The target was the bacteriocin immunity protein from Leuconostoc.

Target sequence: MEKEQLLAALMAFKDGEINEQQIVDHACISIKENVNANKVQKEVVRDLRGLLIKQTLSENGLLLWRQLENPDISIPGRFFLGL

Starting nanobody, numbered sequentially along the chain: QVQLVESGGGLVQAGGSLRLSCAASGFTSSTRAMRWYRQAPGKEREWVAAIDLIDGDLYYADSVKGRFTISRDNAKNTVYLQMNSLKPEDTAVYYCNVLTYRPRYGPGEYWGQGTQVTVSA

Structure prediction before any mutation:
């Protein structure tokens, strides 16, 4: 995901749990400090996956995670759901 | 199709140890984590521990931190739960679980049949 697209997706995140917002806020700061966008995206995906594994990921957290985890792996005609 | 078989359950005195195994087959690129759950009689199933199969991170419920250790043997597609300092409160059926994710369908899960752990006072 390109830097500007990633930052826009992160800044649009709302109504999540406090730990999810902390992950997103840290990621936004990192992007604004010129940390590599692909690295930041992978770290957010990893951190949100940890919440999913522990069954503590909110519905809005899951939507963000799906948006960022959406790898183009051999799935023709993938859909964007306007997340 | 993912298939899971737990083993290593049994009867042990309080303060003792057991090692549970979960032999897994049928993993795909959709596989994300392996988890342990337990269910005591008359209680709801509860999460115990997990290993993230993507990056190897380990997670524990507060009730088992410092006593239980999850690990993986990649060569055998097996996940272990080492349970030390066992208490009567740890008595339950222990279930192995696989967390999957597919972009079209979202998260999914597979369950083993369970293995009984009984901790006597």
């Amino acid at each position: 995901m390109e830097k500007e697209q990633l930052l826009a997706a992160l800044m649009a995140f709302k109504d999540g749990e406090i730990n999810e917002q902390q992950i997103v806020d840290h990621a936004c700061i990192s992007i604004k400090e010129n940390v590599n966008a692909n690295k930041v995206q992978k770290e957010v995906v990893r951190d949100l996956r940890g919440l999913l594994i522990k069954q503590t990921l909110s519905e809005n957290g899951l939507l963000l995670w799906r948006q960022l985890e959406n790898p183009d792996i051999s799935i023709p005609g993938r859909f964007f759901l306007g997340l | 199709q993912v298939q899971l078989v737990e083993s290593g359950g049994g009867l042990v005195q309080a303060g003792g140890s057991l090692r549970l195994s979960c032999a897994a087959s049928g993993f795909t690129s959709s596989t994300r984590a392996m988890r342990w759950y337990r269910q005591a009689p008359g209680k709801e199933r509860e999460w115990v521990a997990a290993i993230d199969l993507i990056d190897g991170d380990l997670y524990y419920a507060d009730s088992v931190k410092g006593r239980f250790t999850i690990s993986r043997d990649n060569a055998k597609n097996t996940v272990y739960l080492q349970m030390n300092s066992l208490k009567p409160e740890d008595t339950a059926v222990y279930y192995c679980n696989v967390l999957t994710y597919r972009p079209r369908y979202g998260p999914g899960e597979y369950w083993g049949q369970g293995t009984q752990v009984t901790v006597s006072a």

All structures and binding effects here were computed, not measured in a laboratory.

## Round 1: positions 33 and 50

Mutating the nanobody's alanine 33 to phenylalanine and alanine 50 to valine greatly diminished predicted binding relative to the starting design, the first incumbent. Ala33 in CDR1 had rested against target Ile53, which Ala50 in CDR2 only grazed. The variant could not be placed reliably, perhaps because one or both larger side chains crowded Ile53.

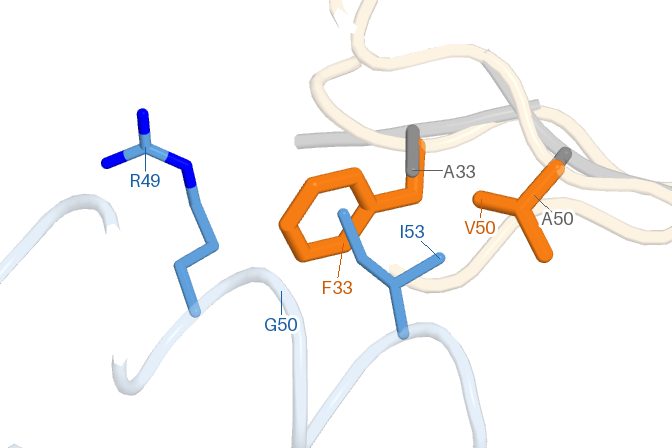
Ala33 to Phe and Ala50 to Val overlaid on the earlier pose near target Arg49, Gly50 and Ile53, with old side chains gray, new ones orange and target residues blue. The close-ups each come from a single predicted structure, whose polar contacts are dashed; the text goes by what most predictions agree on, which may be fewer bonds.

## Round 2: position 57

The aspartate 57 to leucine form performed better than the incumbent in the predictions. In CDR2, Asp57 had hardly reached target Arg46, whereas leucine settled against it. Arginine has a hydrocarbon stretch beneath its charged tip, and covering that probably offered more than a poorly placed acid. Leu57 was carried forward.

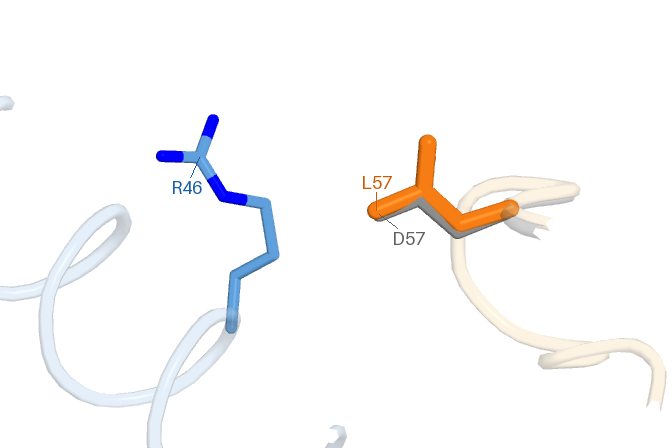
Asp57 to Leu beside target Arg46, with the old binder overlaid on the new pose.

## Round 3: positions 35 and 101

Introducing arginine 35 to lysine and tyrosine 101 to phenylalanine decreased predicted affinity. Lys35 in CDR1 preserved arginine's contact with target Ile53, including the hydrogen bond to its backbone. In CDR3, Tyr101 had lain against target Trp65, Arg66 and Glu69, while phenylalanine kept Trp65 but otherwise met Arg49, Leu52 and Ile53.

The binder shifted, bringing its Pro103 against target Glu69 but losing its Arg32 salt bridge to that residue and its Asp55 contact with target Arg46. The missing hydroxyl may have let the ring wander, though the lysine could also have contributed.

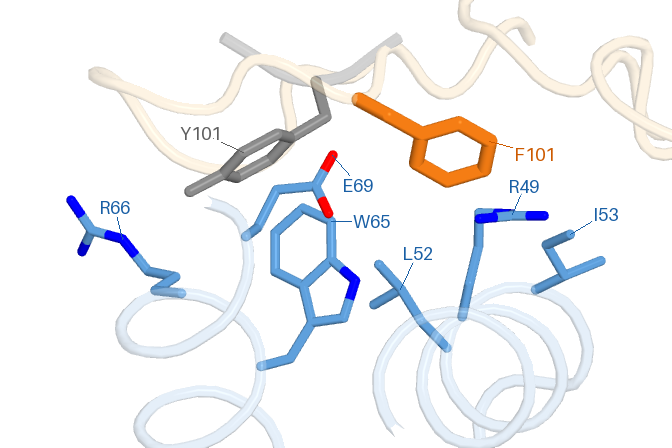
Tyr101 to Phe among target Arg49, Leu52, Ile53, Trp65, Arg66 and Glu69.

## Round 4: positions 29 and 101

With serine 29 to methionine and tyrosine 101 to alanine, predicted binding was far weaker than the incumbent's, and no dependable complex emerged. Ser29 in CDR1 had made no lasting target contact, while alanine removed the ring that spanned target Trp65, Arg66 and Glu69. That loss was a plausible cost, but the methionine could not be cleared of blame.

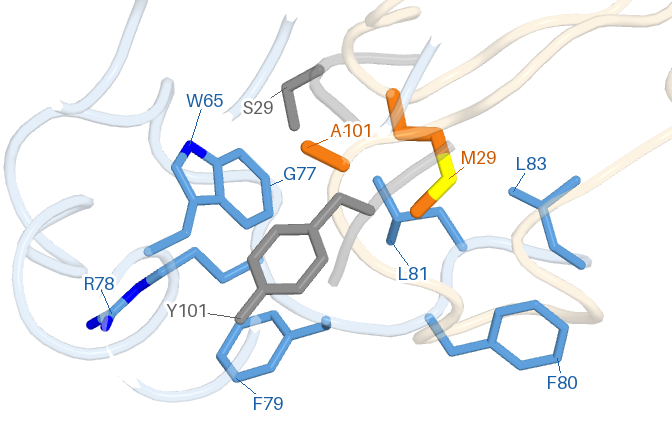
Tyr101 to Ala and Ser29 to Met overlaid on the earlier pose, with target Trp65, Arg78, Phe79 and Phe80.

## Round 5: positions 54 and 57

Under isoleucine 54 to arginine and leucine 57 to alanine, computed affinity went down sharply. Ile54 in CDR2 had leaned on target Arg49, so the mutation set two positive charges close together. Ala57 no longer reached target Arg46.

The binder moved, its Arg32 lost the salt bridge to target Glu69, and its Asp52 and Asp55 stopped packing against target Arg49 and Arg46, respectively. Repulsion and lost packing probably both mattered.

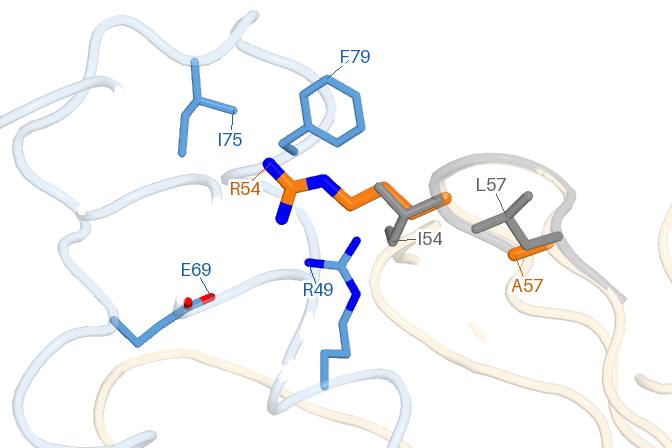
Ile54 to Arg and Leu57 to Ala with target Arg49, Glu69, Ile75 and Phe79, the old binder overlaid on the new pose.

## Round 6: positions 33 and 52

According to the model, alanine 33 to isoleucine with aspartate 52 to arginine likely diminished binding by a wide margin. Asp52 in CDR2 had touched target Ile53 and formed a salt bridge with target Arg49. Reversing its charge would oppose that arginine, while Ile33 again added bulk beside Ile53. Either could explain why no trustworthy binding mode was found.

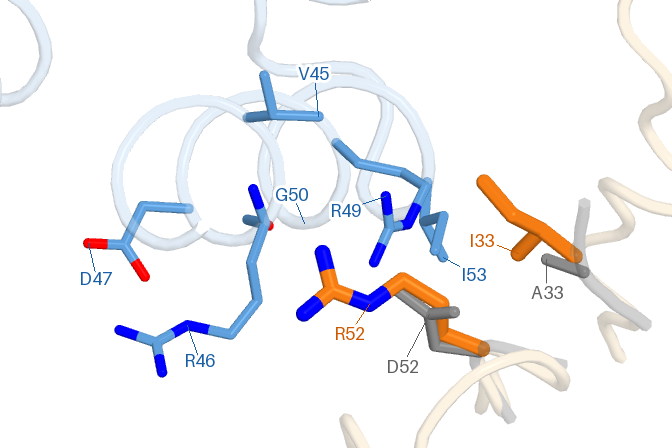
Asp52 to Arg and Ala33 to Ile overlaid on the earlier pose near target Arg46, Arg49, Gly50 and Ile53.

## Round 7: position 29

Serine 29 to proline, examined alone, severely diminished predicted binding. Neither residue held a contact with the target, so contacts did not explain the result. Proline restricts the backbone and may have reshaped CDR1. Since methionine had also appeared in a poor variant, serine itself might have suited the loop.

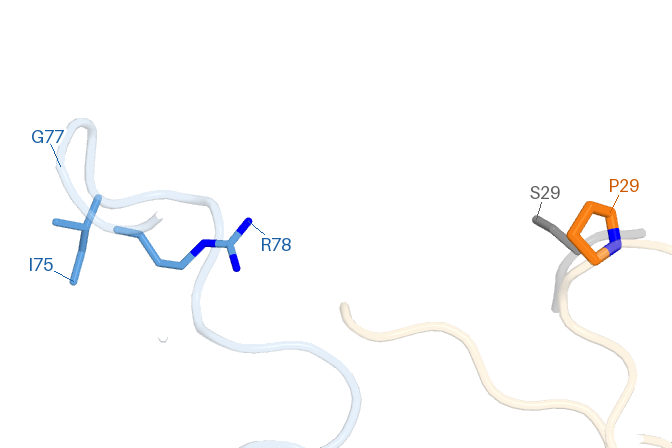
Ser29 to Pro, shown with target Ile75, Gly77 and Arg78.

## Round 8: positions 55 and 101

The form carrying aspartate 55 to glutamine and tyrosine 101 to asparagine was predicted to perform far worse than the incumbent. Asp55 in CDR2 had supplied a second salt bridge to target Arg49, which neutral glutamine cannot make. Asparagine is polar but lacks tyrosine's reach and broad face. The complex was too uncertain to separate these losses.

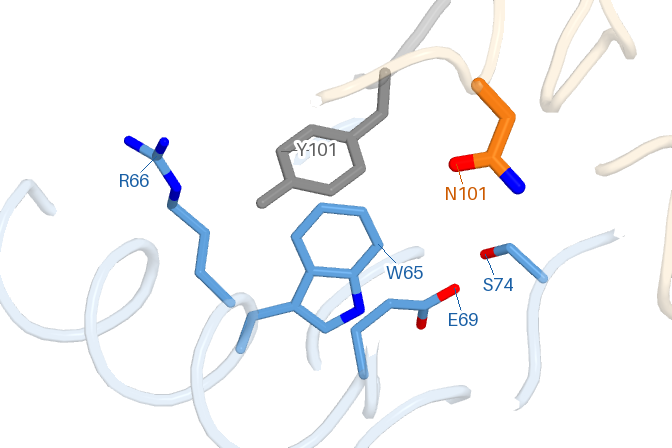
Tyr101 to Asn overlaid on the earlier pose near target Trp65, Arg66 and Glu69.

## Round 9: positions 29 and 32

Introducing serine 29 to valine and arginine 32 to tyrosine greatly decreased predicted affinity. Arg32 in CDR1 had lain against target Arg49 and paired with target Glu69, a salt bridge unavailable to tyrosine. The variant found no convincing placement, but every replacement of Ser29 had accompanied a large drop, so this said little about a ring at 32.

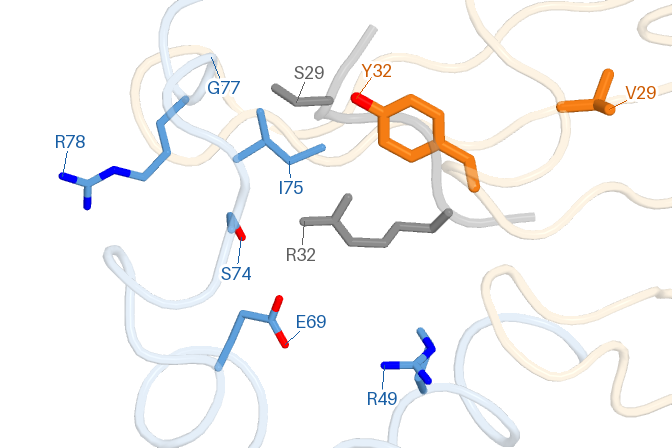
Arg32 to Tyr and Ser29 to Val overlaid on the earlier pose, with target Arg49, Glu69, Ile75 and Arg78.

## Round 10: positions 32 and 102

For the arginine 32 to phenylalanine and arginine 102 to methionine variant, modelled binding was stronger than the incumbent's. Phe32 gave up the salt bridge to target Glu69, kept touching target Arg49, and reached target Leu52, Ile53 and Trp65. Position 102 in CDR3 stayed clear of the target in both forms. The binder's Asp55 lost contact with target Arg46, and its Leu99 with target Leu52.

Covering a hydrophobic patch plausibly outweighed these losses, although shedding two positive charges near an arginine-rich surface could also have helped. Both mutations joined Leu57 in the incumbent.

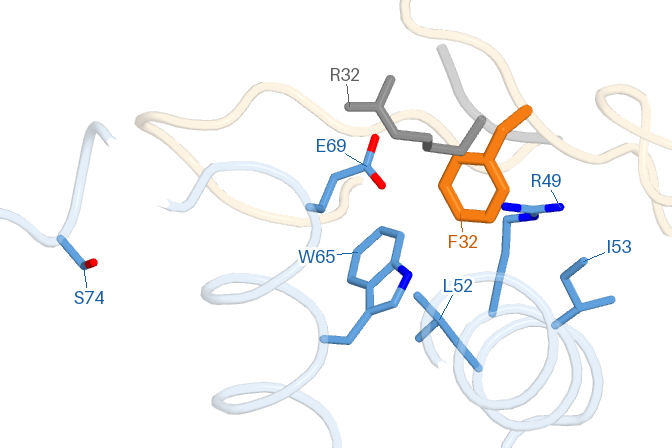
Arg32 to Phe among target Arg49, Leu52, Ile53, Trp65 and Glu69.

## Round 11: positions 59 and 107

Under tyrosine 59 to arginine and proline 107 to alanine, predicted affinity went down. Tyr59 in CDR2 had covered target Gly50, Ile53 and Lys54, and arginine kept Gly50 and Lys54 but lost Ile53. In CDR3, Pro107 had rested on target Leu62, while alanine only brushed target Leu52 and Trp65. The binder repositioned and its Phe32 also left Ile53, suggesting that thinner hydrophobic coverage was the cost.

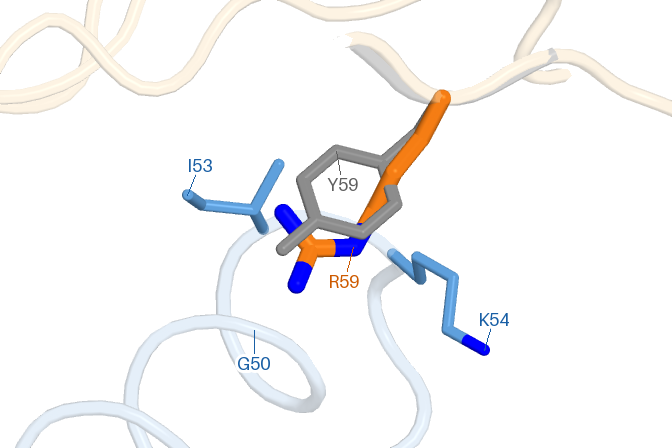
Tyr59 to Arg beside target Gly50, Ile53 and Lys54, with the old binder overlaid on the new pose.

## Round 12: position 104

The model suggested that arginine 104 to tyrosine likely had little effect on binding. Both side chains at this CDR3 position merely skimmed target Arg66. The loop's backbone hydrogen bonding to Arg66 passed from binder Pro103 to Tyr105 and Gly106, and binder Pro107 came off target Leu62. Gains and losses apparently cancelled, and the incumbent stayed.

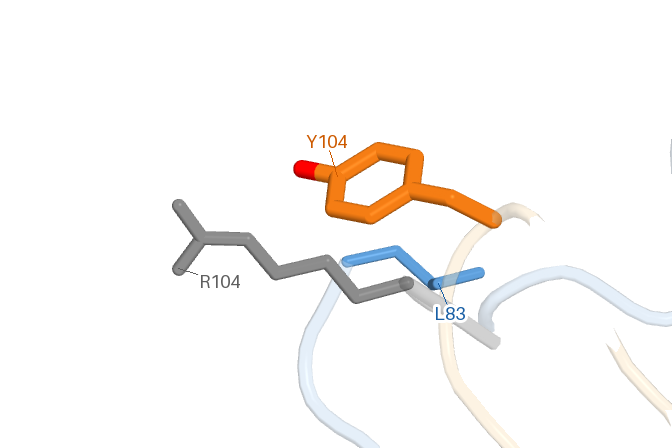
Arg104 to Tyr with target Leu83, the old binder overlaid on the new pose.

## Round 13: positions 33 and 35

Alanine 33 to arginine was examined with arginine 35 to tyrosine, and predicted binding was greatly diminished. Both original residues had touched target Ile53, with Arg35 also hydrogen bonding to its backbone. No credible complex remained. A rigid ring might not reproduce that bond, and a bigger residue at 33 again accompanied a large loss, though never as a lone mutation.

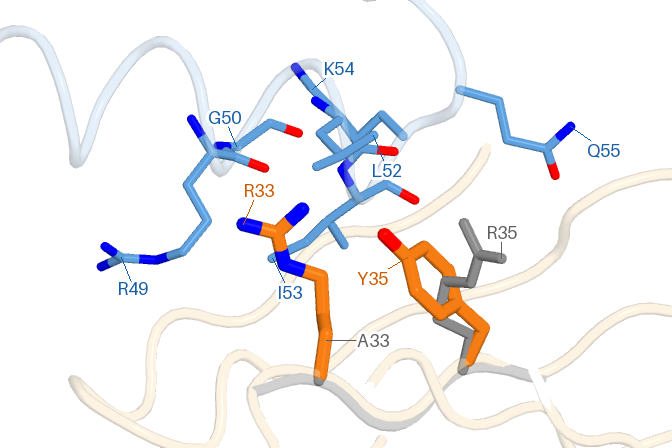
Arg35 to Tyr and Ala33 to Arg overlaid on the earlier pose around target Arg49, Leu52, Ile53 and Gln55.

## Round 14: positions 54 and 105

The isoleucine 54 to tryptophan and tyrosine 105 to valine form performed worse than the incumbent in the model. Trp54 lay against target Arg49 as isoleucine had, and Val105 in CDR3, like tyrosine, scarcely met target Arg66. The larger ring found no new partner, but the contacts left the decline unexplained.

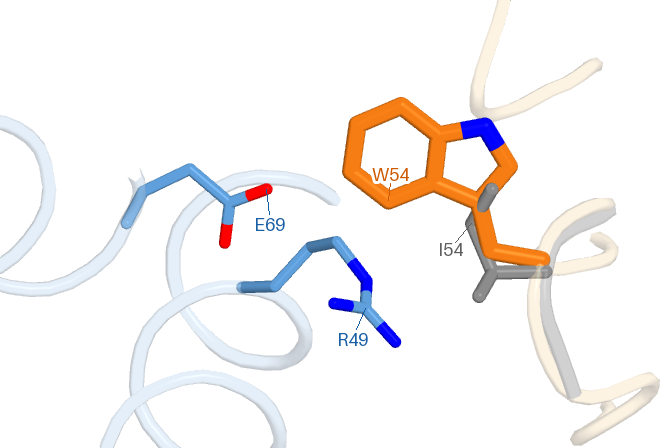
Ile54 to Trp near target Arg49 and Glu69, with the old binder overlaid on the new pose.

## Round 15: position 101

Introducing tyrosine 101 to proline decreased predicted affinity. The incumbent's tyrosine had spanned target Trp65, Arg66 and Glu69 and hydrogen bonded to target Asn70, whereas proline only grazed Glu69. Binder Pro103 also lost its backbone hydrogen bond to Arg66, and binder Pro107 its contact with target Leu62.

Tyrosine thus seemed to anchor CDR3, consistent with every substitution tried there. The drop was milder than in rounds 4 and 8, hinting that the accompanying mutations had added to those losses.

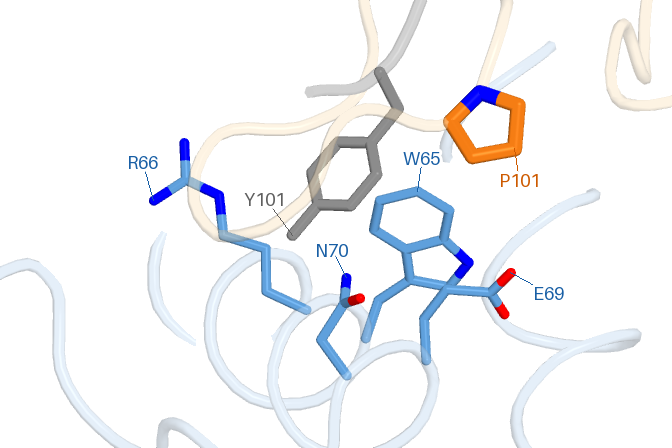
Tyr101 to Pro beside target Trp65, Arg66, Glu69 and Asn70.

## Round 16: positions 104 and 107

With arginine 104 to tyrosine and proline 107 to valine, predicted binding was stronger than the incumbent's. Where Arg104 had skimmed target Arg66, Tyr104 now sat against target Ile73. Val107 traded proline's firm contact with target Leu62 for light touches on target Leu52, Leu62 and Trp65. Binder Leu57 also regained its contact with target Arg46.

Tyr104 alone had been neutral, so valine apparently mattered, perhaps by letting the loop bring that ring to Ile73. Valine was never tried alone, and both mutations were kept.

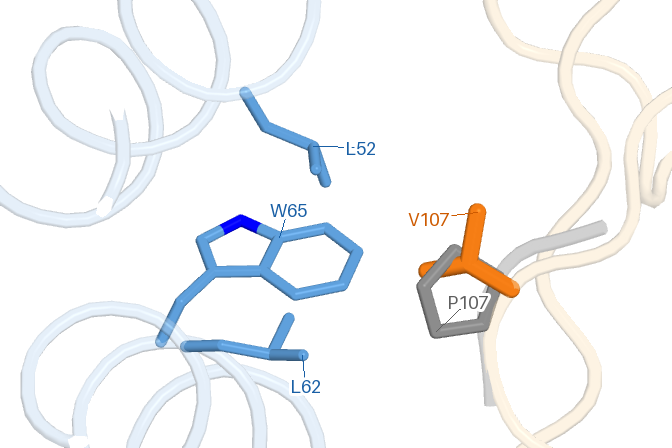
Pro107 to Val near target Leu52, Leu62 and Trp65.

## What the predictions favored

The best design carried Phe32, Leu57, Met102, Tyr104 and Val107. Its interface was modelled with confidence, and its predicted binding was far better than that of the starting nanobody.

Final sequence: QVQLVESGGGLVQAGGSLRLSCAASGFTSSTFAMRWYRQAPGKEREWVAAIDLIDGLLYYADSVKGRFTISRDNAKNTVYLQMNSLKPEDTAVYYCNVLTYMPYYGVGEYWGQGTQVTVSA

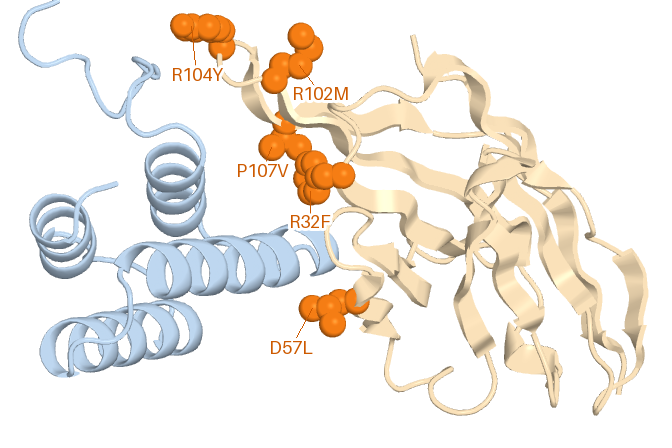
The final complex, with the target pale blue, the binder pale orange and side chains differing from the start as orange spheres.

The predictions favored close coverage of target Ile53, supplied by binder Phe32, Ala33, Arg35, Tyr59 and Leu99. That meant rings at 32 and 59, a small residue at 33, and a long hydrogen bond donor at 35. Framework Tyr37 and Trp47, never varied, met target Gln55 and Lys54, respectively.

The target's arginines suited both acids and hydrophobic side chains: binder Asp52 and Asp55 paired with Arg49, binder Ile54 lay against it, and binder Leu57 covered Arg46. In CDR3, the model preferred Tyr101 across target Trp65, Arg66 and Glu69, with hydrogen bonds to target Arg66 and Asn70. Tyr104 against target Ile73 was favored only together with Val107.

The changes to avoid, mostly inferred from paired mutations, were positive charge at binder positions 52 or 54, loss of the acid at 55, bulk at 33, and replacement of Tyr101 or Ser29, even though that serine made no lasting contact with the target.